Designing a nanobody against the protein component of ribonuclease P

The protein component of ribonuclease P from candidate phyla bacteria ends in a lysine, whose long side chain offers a binder both a hydrocarbon surface and a positive charge. It sits on a short tail just beyond a helix.

Target sequence: MSFKKKPPTSPDVNRAIKRGVKHGNNCFAVFAVPCSDTNSLKPRLFTATISKKFIKKSVDRNLLKRRVRGIFAKNSALFEGKDVVVMARSGSSGLKTFKETEETLLSLFKLYGKTK

Starting nanobody: QVQLQESGGGLVQAGGSLRLSCAASGSISSFRYIGWYRQAPGKQRELVAVIIGRSASYADSVKGRFTISRDNAKNTVYLQMDSLRPEDTAVYYCNAESYSSPTYEYWGQGTQVTVSS

This is the structural model for those sequences.
Amino acid sequence: MSFKKKPPTSPDVNRAIKRGVKHGNNCFAVFAVPCSDTNSLKPRLFTATISKKFIKKSVDRNLLKRRVRGIFAKNSALFEGKDVVVMARSGSSGLKTFKETEETLLSLFKLYGKTK
Amino acid sequence: QVQLQESGGGLVQAGGSLRLSCAASGSISSFRYIGWYRQAPGKQRELVAVIIGRSASYADSVKGRFTISRDNAKNTVYLQMDSLRPEDTAVYYCNAESYSSPTYEYWGQGTQVTVSS
Repeated sequence: MSFKKKPPTSPDVNRAIKRGVKHGNNCFAVFAVPCSDTNSLKPRLFTATISKKFIKKSVDRNLLKRRVRGIFAKNSALFEGKDVVVMARSGSSGLKTFKETEETLLSLFKLYGKTK
Repeated sequence: QVQLQESGGGLVQAGGSLRLSCAASGSISSFRYIGWYRQAPGKQRELVAVIIGRSASYADSVKGRFTISRDNAKNTVYLQMDSLRPEDTAVYYCNAESYSSPTYEYWGQGTQVTVSS
């Protein structure tokens, strides 16, 4: 049995991945599930650890995480009362600018506000 | 004020195709996004497809059958609808949001799509 020391995945992240509504493209997978704390309307964002296979430098992984957090914050009304997981996929290594990242991720986020 | 005008709806047999157009009175590059919603009788209006820059996303019910695209020179966004099914019958609306704070939202009048079995 291999002994790997990774940070534990929170129960809320696992629940969102297993039970949440999923939308994805070649850059991201997004999962959204009702928040386990039924007294909170505040959406919560969890960004999964970005694989070194996709983005080798830690500074670039941290930059992507910051951009994802910023884009989520600007659009958090789409996720009222939700726990949201954003996972980077292999295509994310091609995202060079904030604008490219925003366009790609926001197009997925809009699917969660699809009833108007 | 910006206006959106849909066209291209009509009656088509199941398995057929239609192409919807959404023409804007101003530059479509001034919008944060443009998308298509649909509303079937007795149902809530739902997002079908959205395009932001070059990135498109689709509702699961239409993925693989519908394609959204844009032509900035013509200030027009298209929805190509292939392999149409009776459950695609709805009024289709073009929708856009501005680059502004507060964000302004624009809707077209709608175009009817009817898919017969």

All structures and effects on binding here are computed, so they are plausible estimates rather than measurements. Residues are numbered sequentially along each chain, not by an antibody scheme.

At the start, that lysine, target K116, is surrounded by binder Y33, Y37, E97, E105 and W107. The binder's CDR2 lies against the target helix that carries E103, T104, L106, S107, K110 and L111. Each mutant is made from and compared with the baseline, the best design so far.

The first mutant, V50D in CDR2, is predicted to weaken binding greatly. The valine rests against target S107, whereas the aspartate version cannot be placed reliably on the target. Burying a carboxylate probably costs more than nearby target K110 can repay.

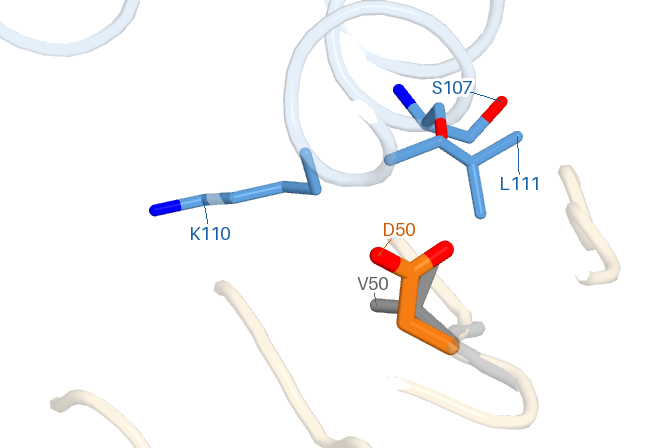
V50D laid onto the baseline pose, with the old side chain gray, the new one orange, and target S107, K110 and L111 blue. In every panel, a dashed line is a polar contact in that particular model; the description keeps to bonds found in a majority of the models.

With R32K+G53Y+S57P+E105D, predicted affinity decreases sharply. In the baseline, binder R32 touches target L106, G53 grazes target E103, S57 hydrogen-bonds to target S107, and E105 forms a salt bridge with target K116. No dependable complex emerges for the mutant. Proline removes a hydroxyl and constrains the backbone, but the blame cannot be assigned to any one replacement.

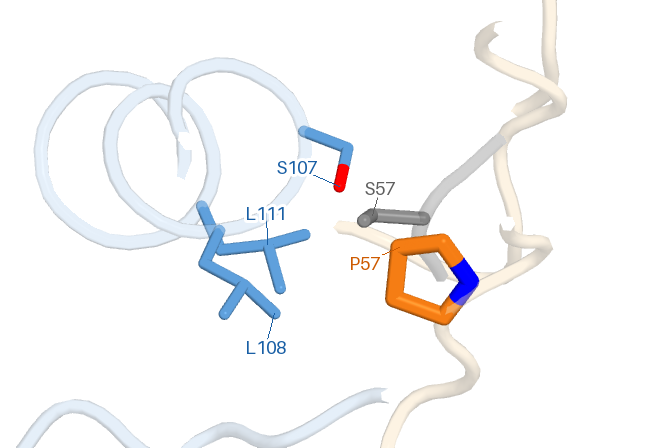
S57P beside target S107, L108 and L111.

S57N alone also has a large negative predicted effect. The serine fits against target S107 and L111, hydrogen-bonding to the side chain and backbone of S107. Asparagine is polar too, yet leaves the binding geometry uncertain, suggesting that size matters here.

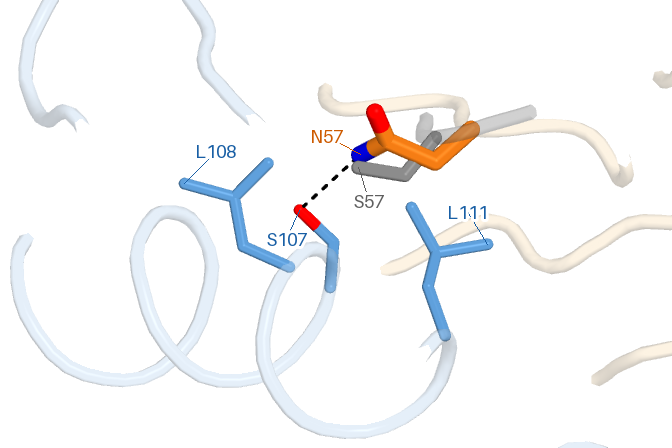
S57N with target S107, L108 and L111.

Y104I, in CDR3, leaves predicted affinity about the same. Neither side chain keeps contact with the target, and the tyrosine stays.

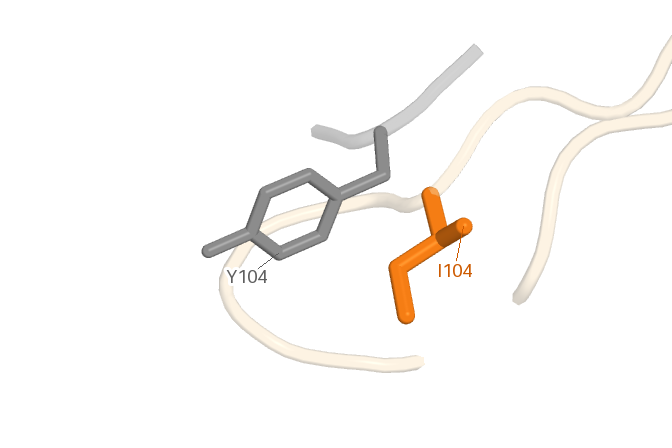
Y104I, with no target residue close enough to draw.

S57Y is predicted to impair binding severely. An aromatic ring replaces the compact serine next to target S107, and no convincing arrangement results. Tyrosine retains a hydroxyl but presumably holds it too far out to serve the same purpose.

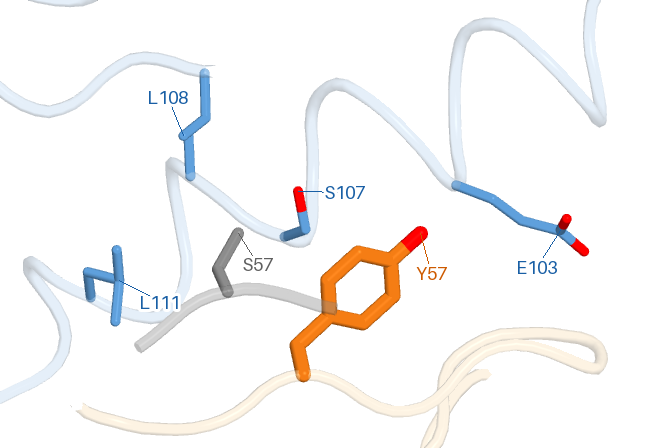
S57Y near target E103, S107, L108 and L111.

With A56L, in CDR2, the modelled interaction gets much weaker. The alanine only brushes target S107, so lost contacts hardly explain why the mutant lacks a well-defined binding mode. Leucine may disturb the shape of the loop.

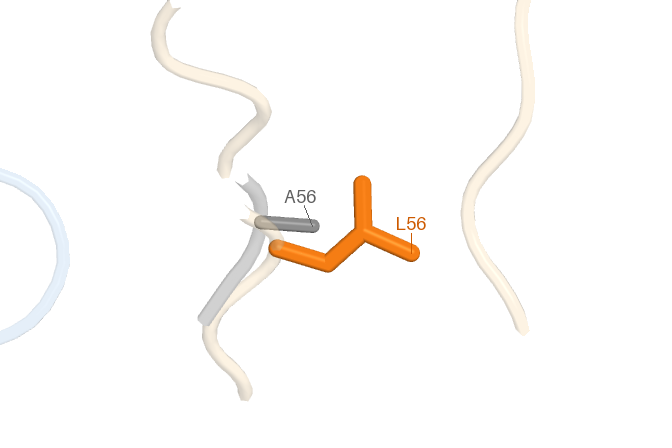
A56L, with no target residue within drawing range.

I52V, also in CDR2, is predicted to strengthen binding. Valine, shorter by one carbon, covers the same target residues, E103, L106 and S107. Elsewhere, binder R32 gains a hydrogen bond to target N75. Target K110 trades its salt bridge with binder E97 for a hydrogen bond with Y33 and packing against V50. The smaller side chain may let the helix settle more comfortably. This mutant becomes the baseline.

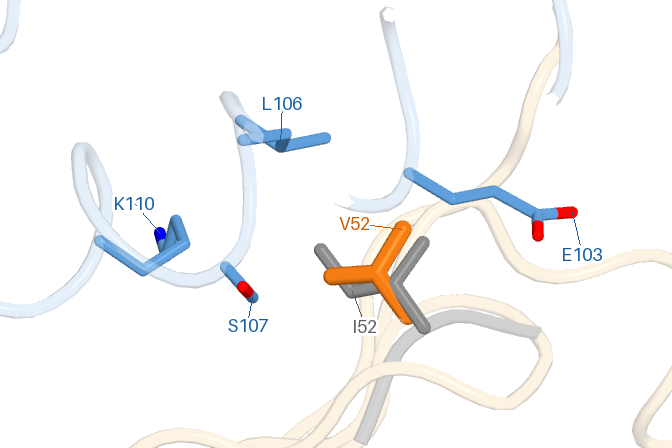
I52V with target E103, L106, S107 and K110.

Predicted affinity decreases with S101D in CDR3. Neither serine nor aspartate consistently reaches the target, so the contacts offer no explanation.

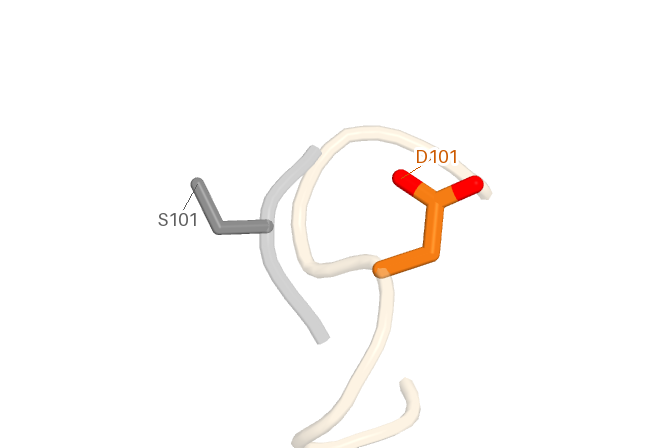
S101D, with the old binder laid onto the new pose and no target residue near enough to show.

The predicted effect of S57T is strongly negative. Threonine keeps the hydroxyl that serine offers target S107 and adds only a methyl group, yet the binder's placement becomes unreliable. Together with asparagine and tyrosine, this suggests very little spare room at position 57.

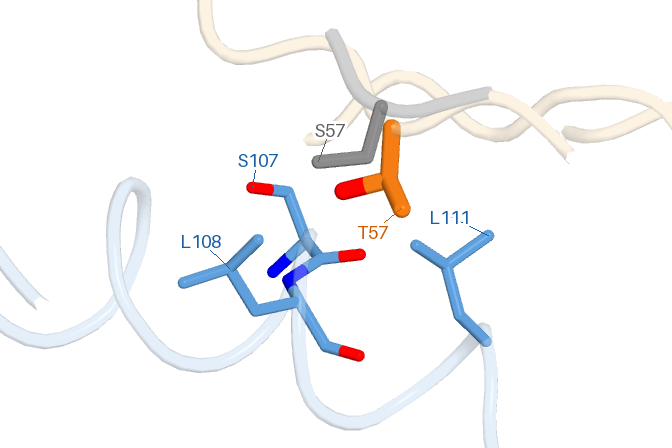
S57T laid onto the baseline pose, beside target S107, L108 and L111.

R32L, in CDR1, is predicted to weaken binding. Leucine lies against target L106 but cannot make arginine's hydrogen bond to target N75. Target K110 regains its salt bridge with binder E97 and loses its hydrogen bond with Y33. The gains apparently fall short of the losses, and arginine stays.

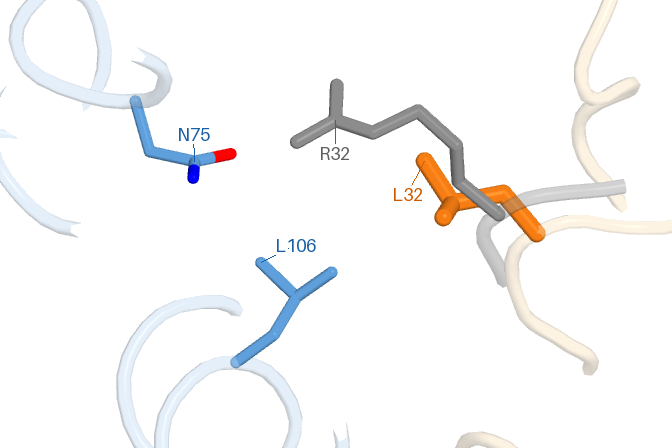
R32L with target N75 and L106.

A59I, in CDR2, makes little difference to predicted affinity. Alanine skims target L111, and isoleucine adds only a glancing contact with target H23. The replacement is not kept.

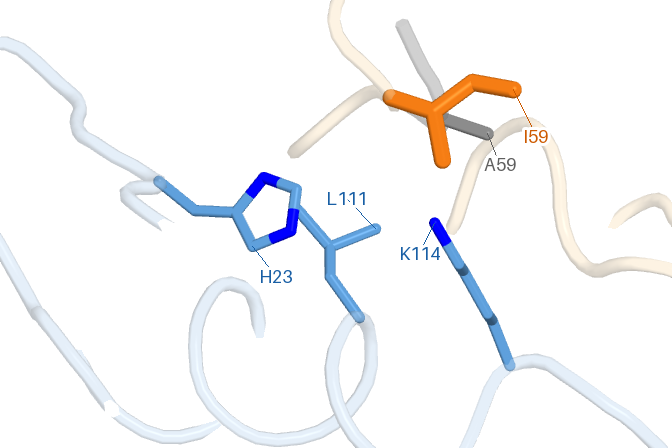
A59I near target H23, L111 and K114.

With Y33A, in CDR1, predicted affinity increases. The tyrosine packs against target K110 and hydrogen-bonds to it, while alanine scarcely reaches it. However, K110 recovers its salt bridge with binder E97, although it also lies near the positive charge of binder R32. Removing the ring plausibly gives the lysine better access to the glutamate, so giving up a contact can pay. Y33A joins I52V in the baseline.

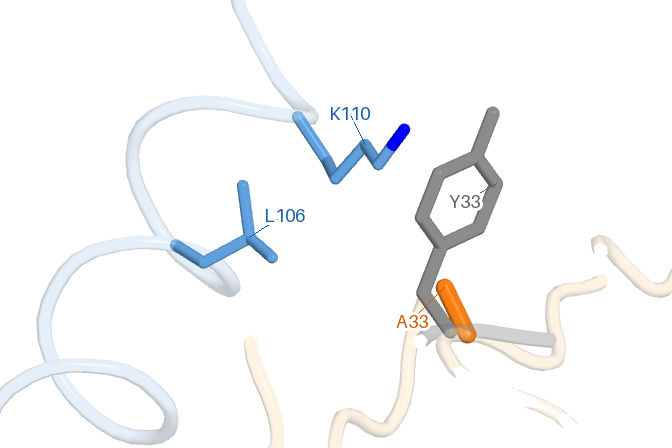
Y33A beside target L106 and K110.

On this new baseline, Y104I has a neutral predicted effect. As before, neither residue engages the target, and the baseline stands.

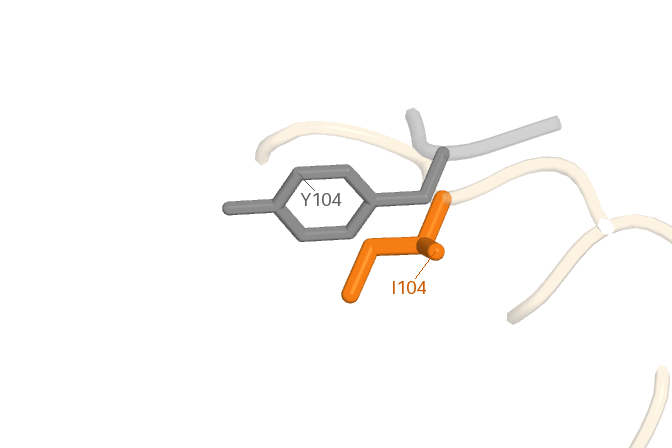
Y104I, with no target residue near enough to appear.

I34L+S55A+S57G+Y99K is predicted to improve binding. Binder positions 34 and 99 have no lasting target contact before or after. Both serines give up hydrogen bonding to target S107, and their smaller successors touch the helix only lightly. Meanwhile the framework gains hydrogen bonds: binder R45 pairs backbone to backbone with target K116, and binder K63 reaches the backbone of target G24. Binder R32 also no longer sits close to the like charge of target K110.

A slimmer CDR2 may let the framework seat better, which would fit the poor predictions for larger residues at 57, but no replacement is isolated here. All four pass into the baseline.

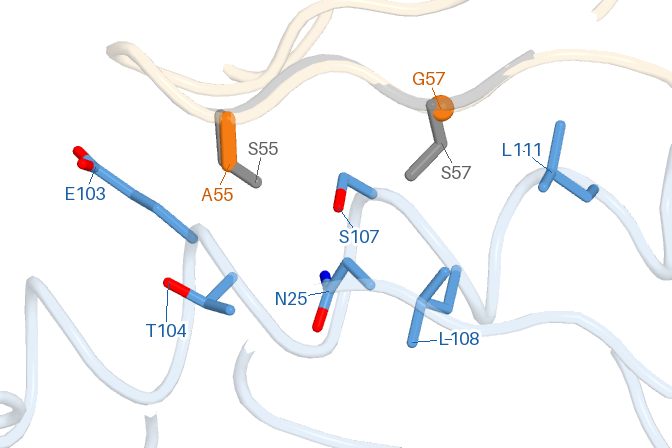
S55A and S57G with target N25, E103, T104, S107, L108 and L111.

With A33Y+R54I+A55Y+G57E, the modelled interaction gets far weaker. Locally, contacts grow: Y33 again hydrogen-bonds to target K110, Y55 leans on target E103 and T104, and E57 hydrogen-bonds to target N25 while pressing on S107, L108 and L111. Position 54 still just grazes target E103. Farther away, binder K63 loses its bond to target G24, and binder E105 stops packing against target K116. Added bulk at the helix may shift the rest of the binder, although the individual effects cannot be separated.

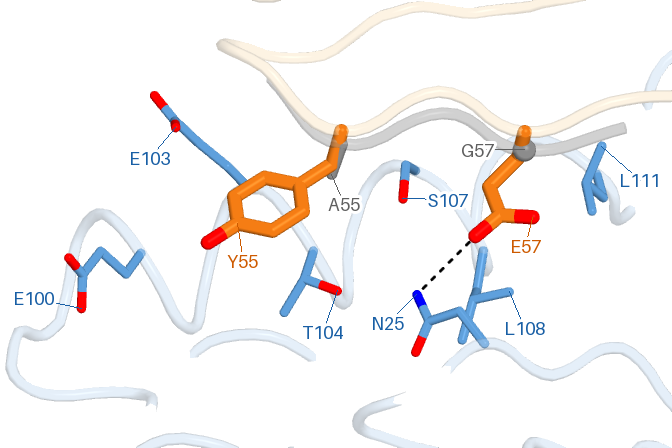
G57E and A55Y among target residues including N25, E103, T104, S107 and L111.

R32K+S98L+P102R+E105L is predicted to impair binding. K32 sits near the like-charged target K110, whereas arginine rests on target L106. Position 98 stays out of contact, and R102 only brushes target N75, A77 and L78. L105 forfeits the glutamate's salt bridge and packing with target K116, and binder Y37, Q44 and R45 also lose contacts with the tail. A loosened tail is a likely cause, though E105L is not tested alone.

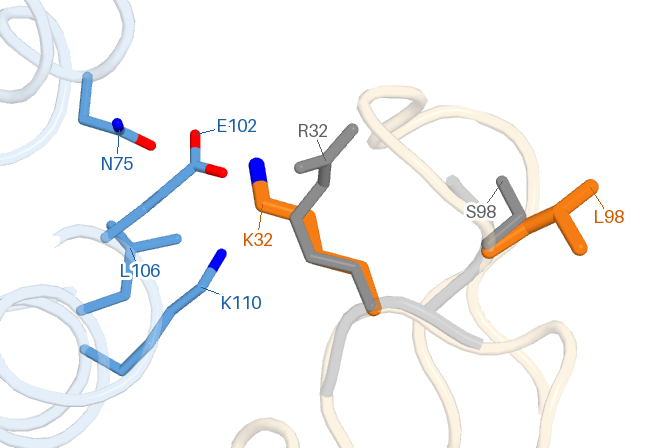
R32K and S98L with target N75, E102, L106 and K110.

A59I, made on the current baseline, leaves predicted binding essentially unchanged. Isoleucine extends alanine's light touch on target L111 to H23 and K114, and binder Y37 gains a hydrogen bond to target K116. These additions bring no clear advantage, so alanine remains.

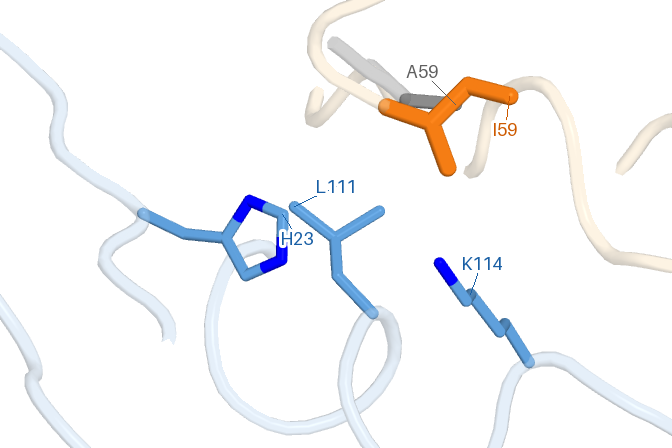
A59I alongside target H23, L111 and K114.

The best design overall is Y33A+I34L+I52V+S55A+S57G+Y99K. Its interface is modelled with confidence, and its predicted binding is far stronger than that of the starting nanobody.

Final sequence: QVQLQESGGGLVQAGGSLRLSCAASGSISSFRALGWYRQAPGKQRELVAVIVGRAAGYADSVKGRFTISRDNAKNTVYLQMDSLRPEDTAVYYCNAESKSSPTYEYWGQGTQVTVSS

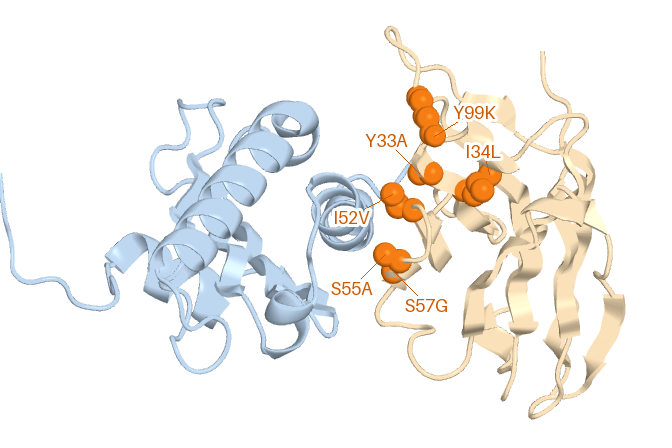
The final complex, with the target pale blue, the binder pale orange, and side chains that differ from the start as orange spheres.

Against this target, the predictions favor a binder that leaves room for the helix and holds on to the tail. At the helix, they favor compact hydrophobic side chains at binder positions 50 and 52, covering target E103, L106, S107 and K110. Alanine suits binder position 33, with E97 supplying a negative partner for target K110, and arginine is preferred to leucine at 32. Binder A55 and G57 belong to the best combination, though their separate merits are unknown.

At the tail, the favored design surrounds target K116 with the aromatic rings of binder Y37 and W107 and the carboxylate of E105. The backbones of binder R45 and L47 hydrogen-bond to those of target K116 and K114, while binder K63 reaches target G24. The predictions argue against aspartate at binder position 50 or 101, leucine at 56, anything larger than serine at 57, and combinations that add bulk against the helix or remove the acidic partner of the terminal lysine.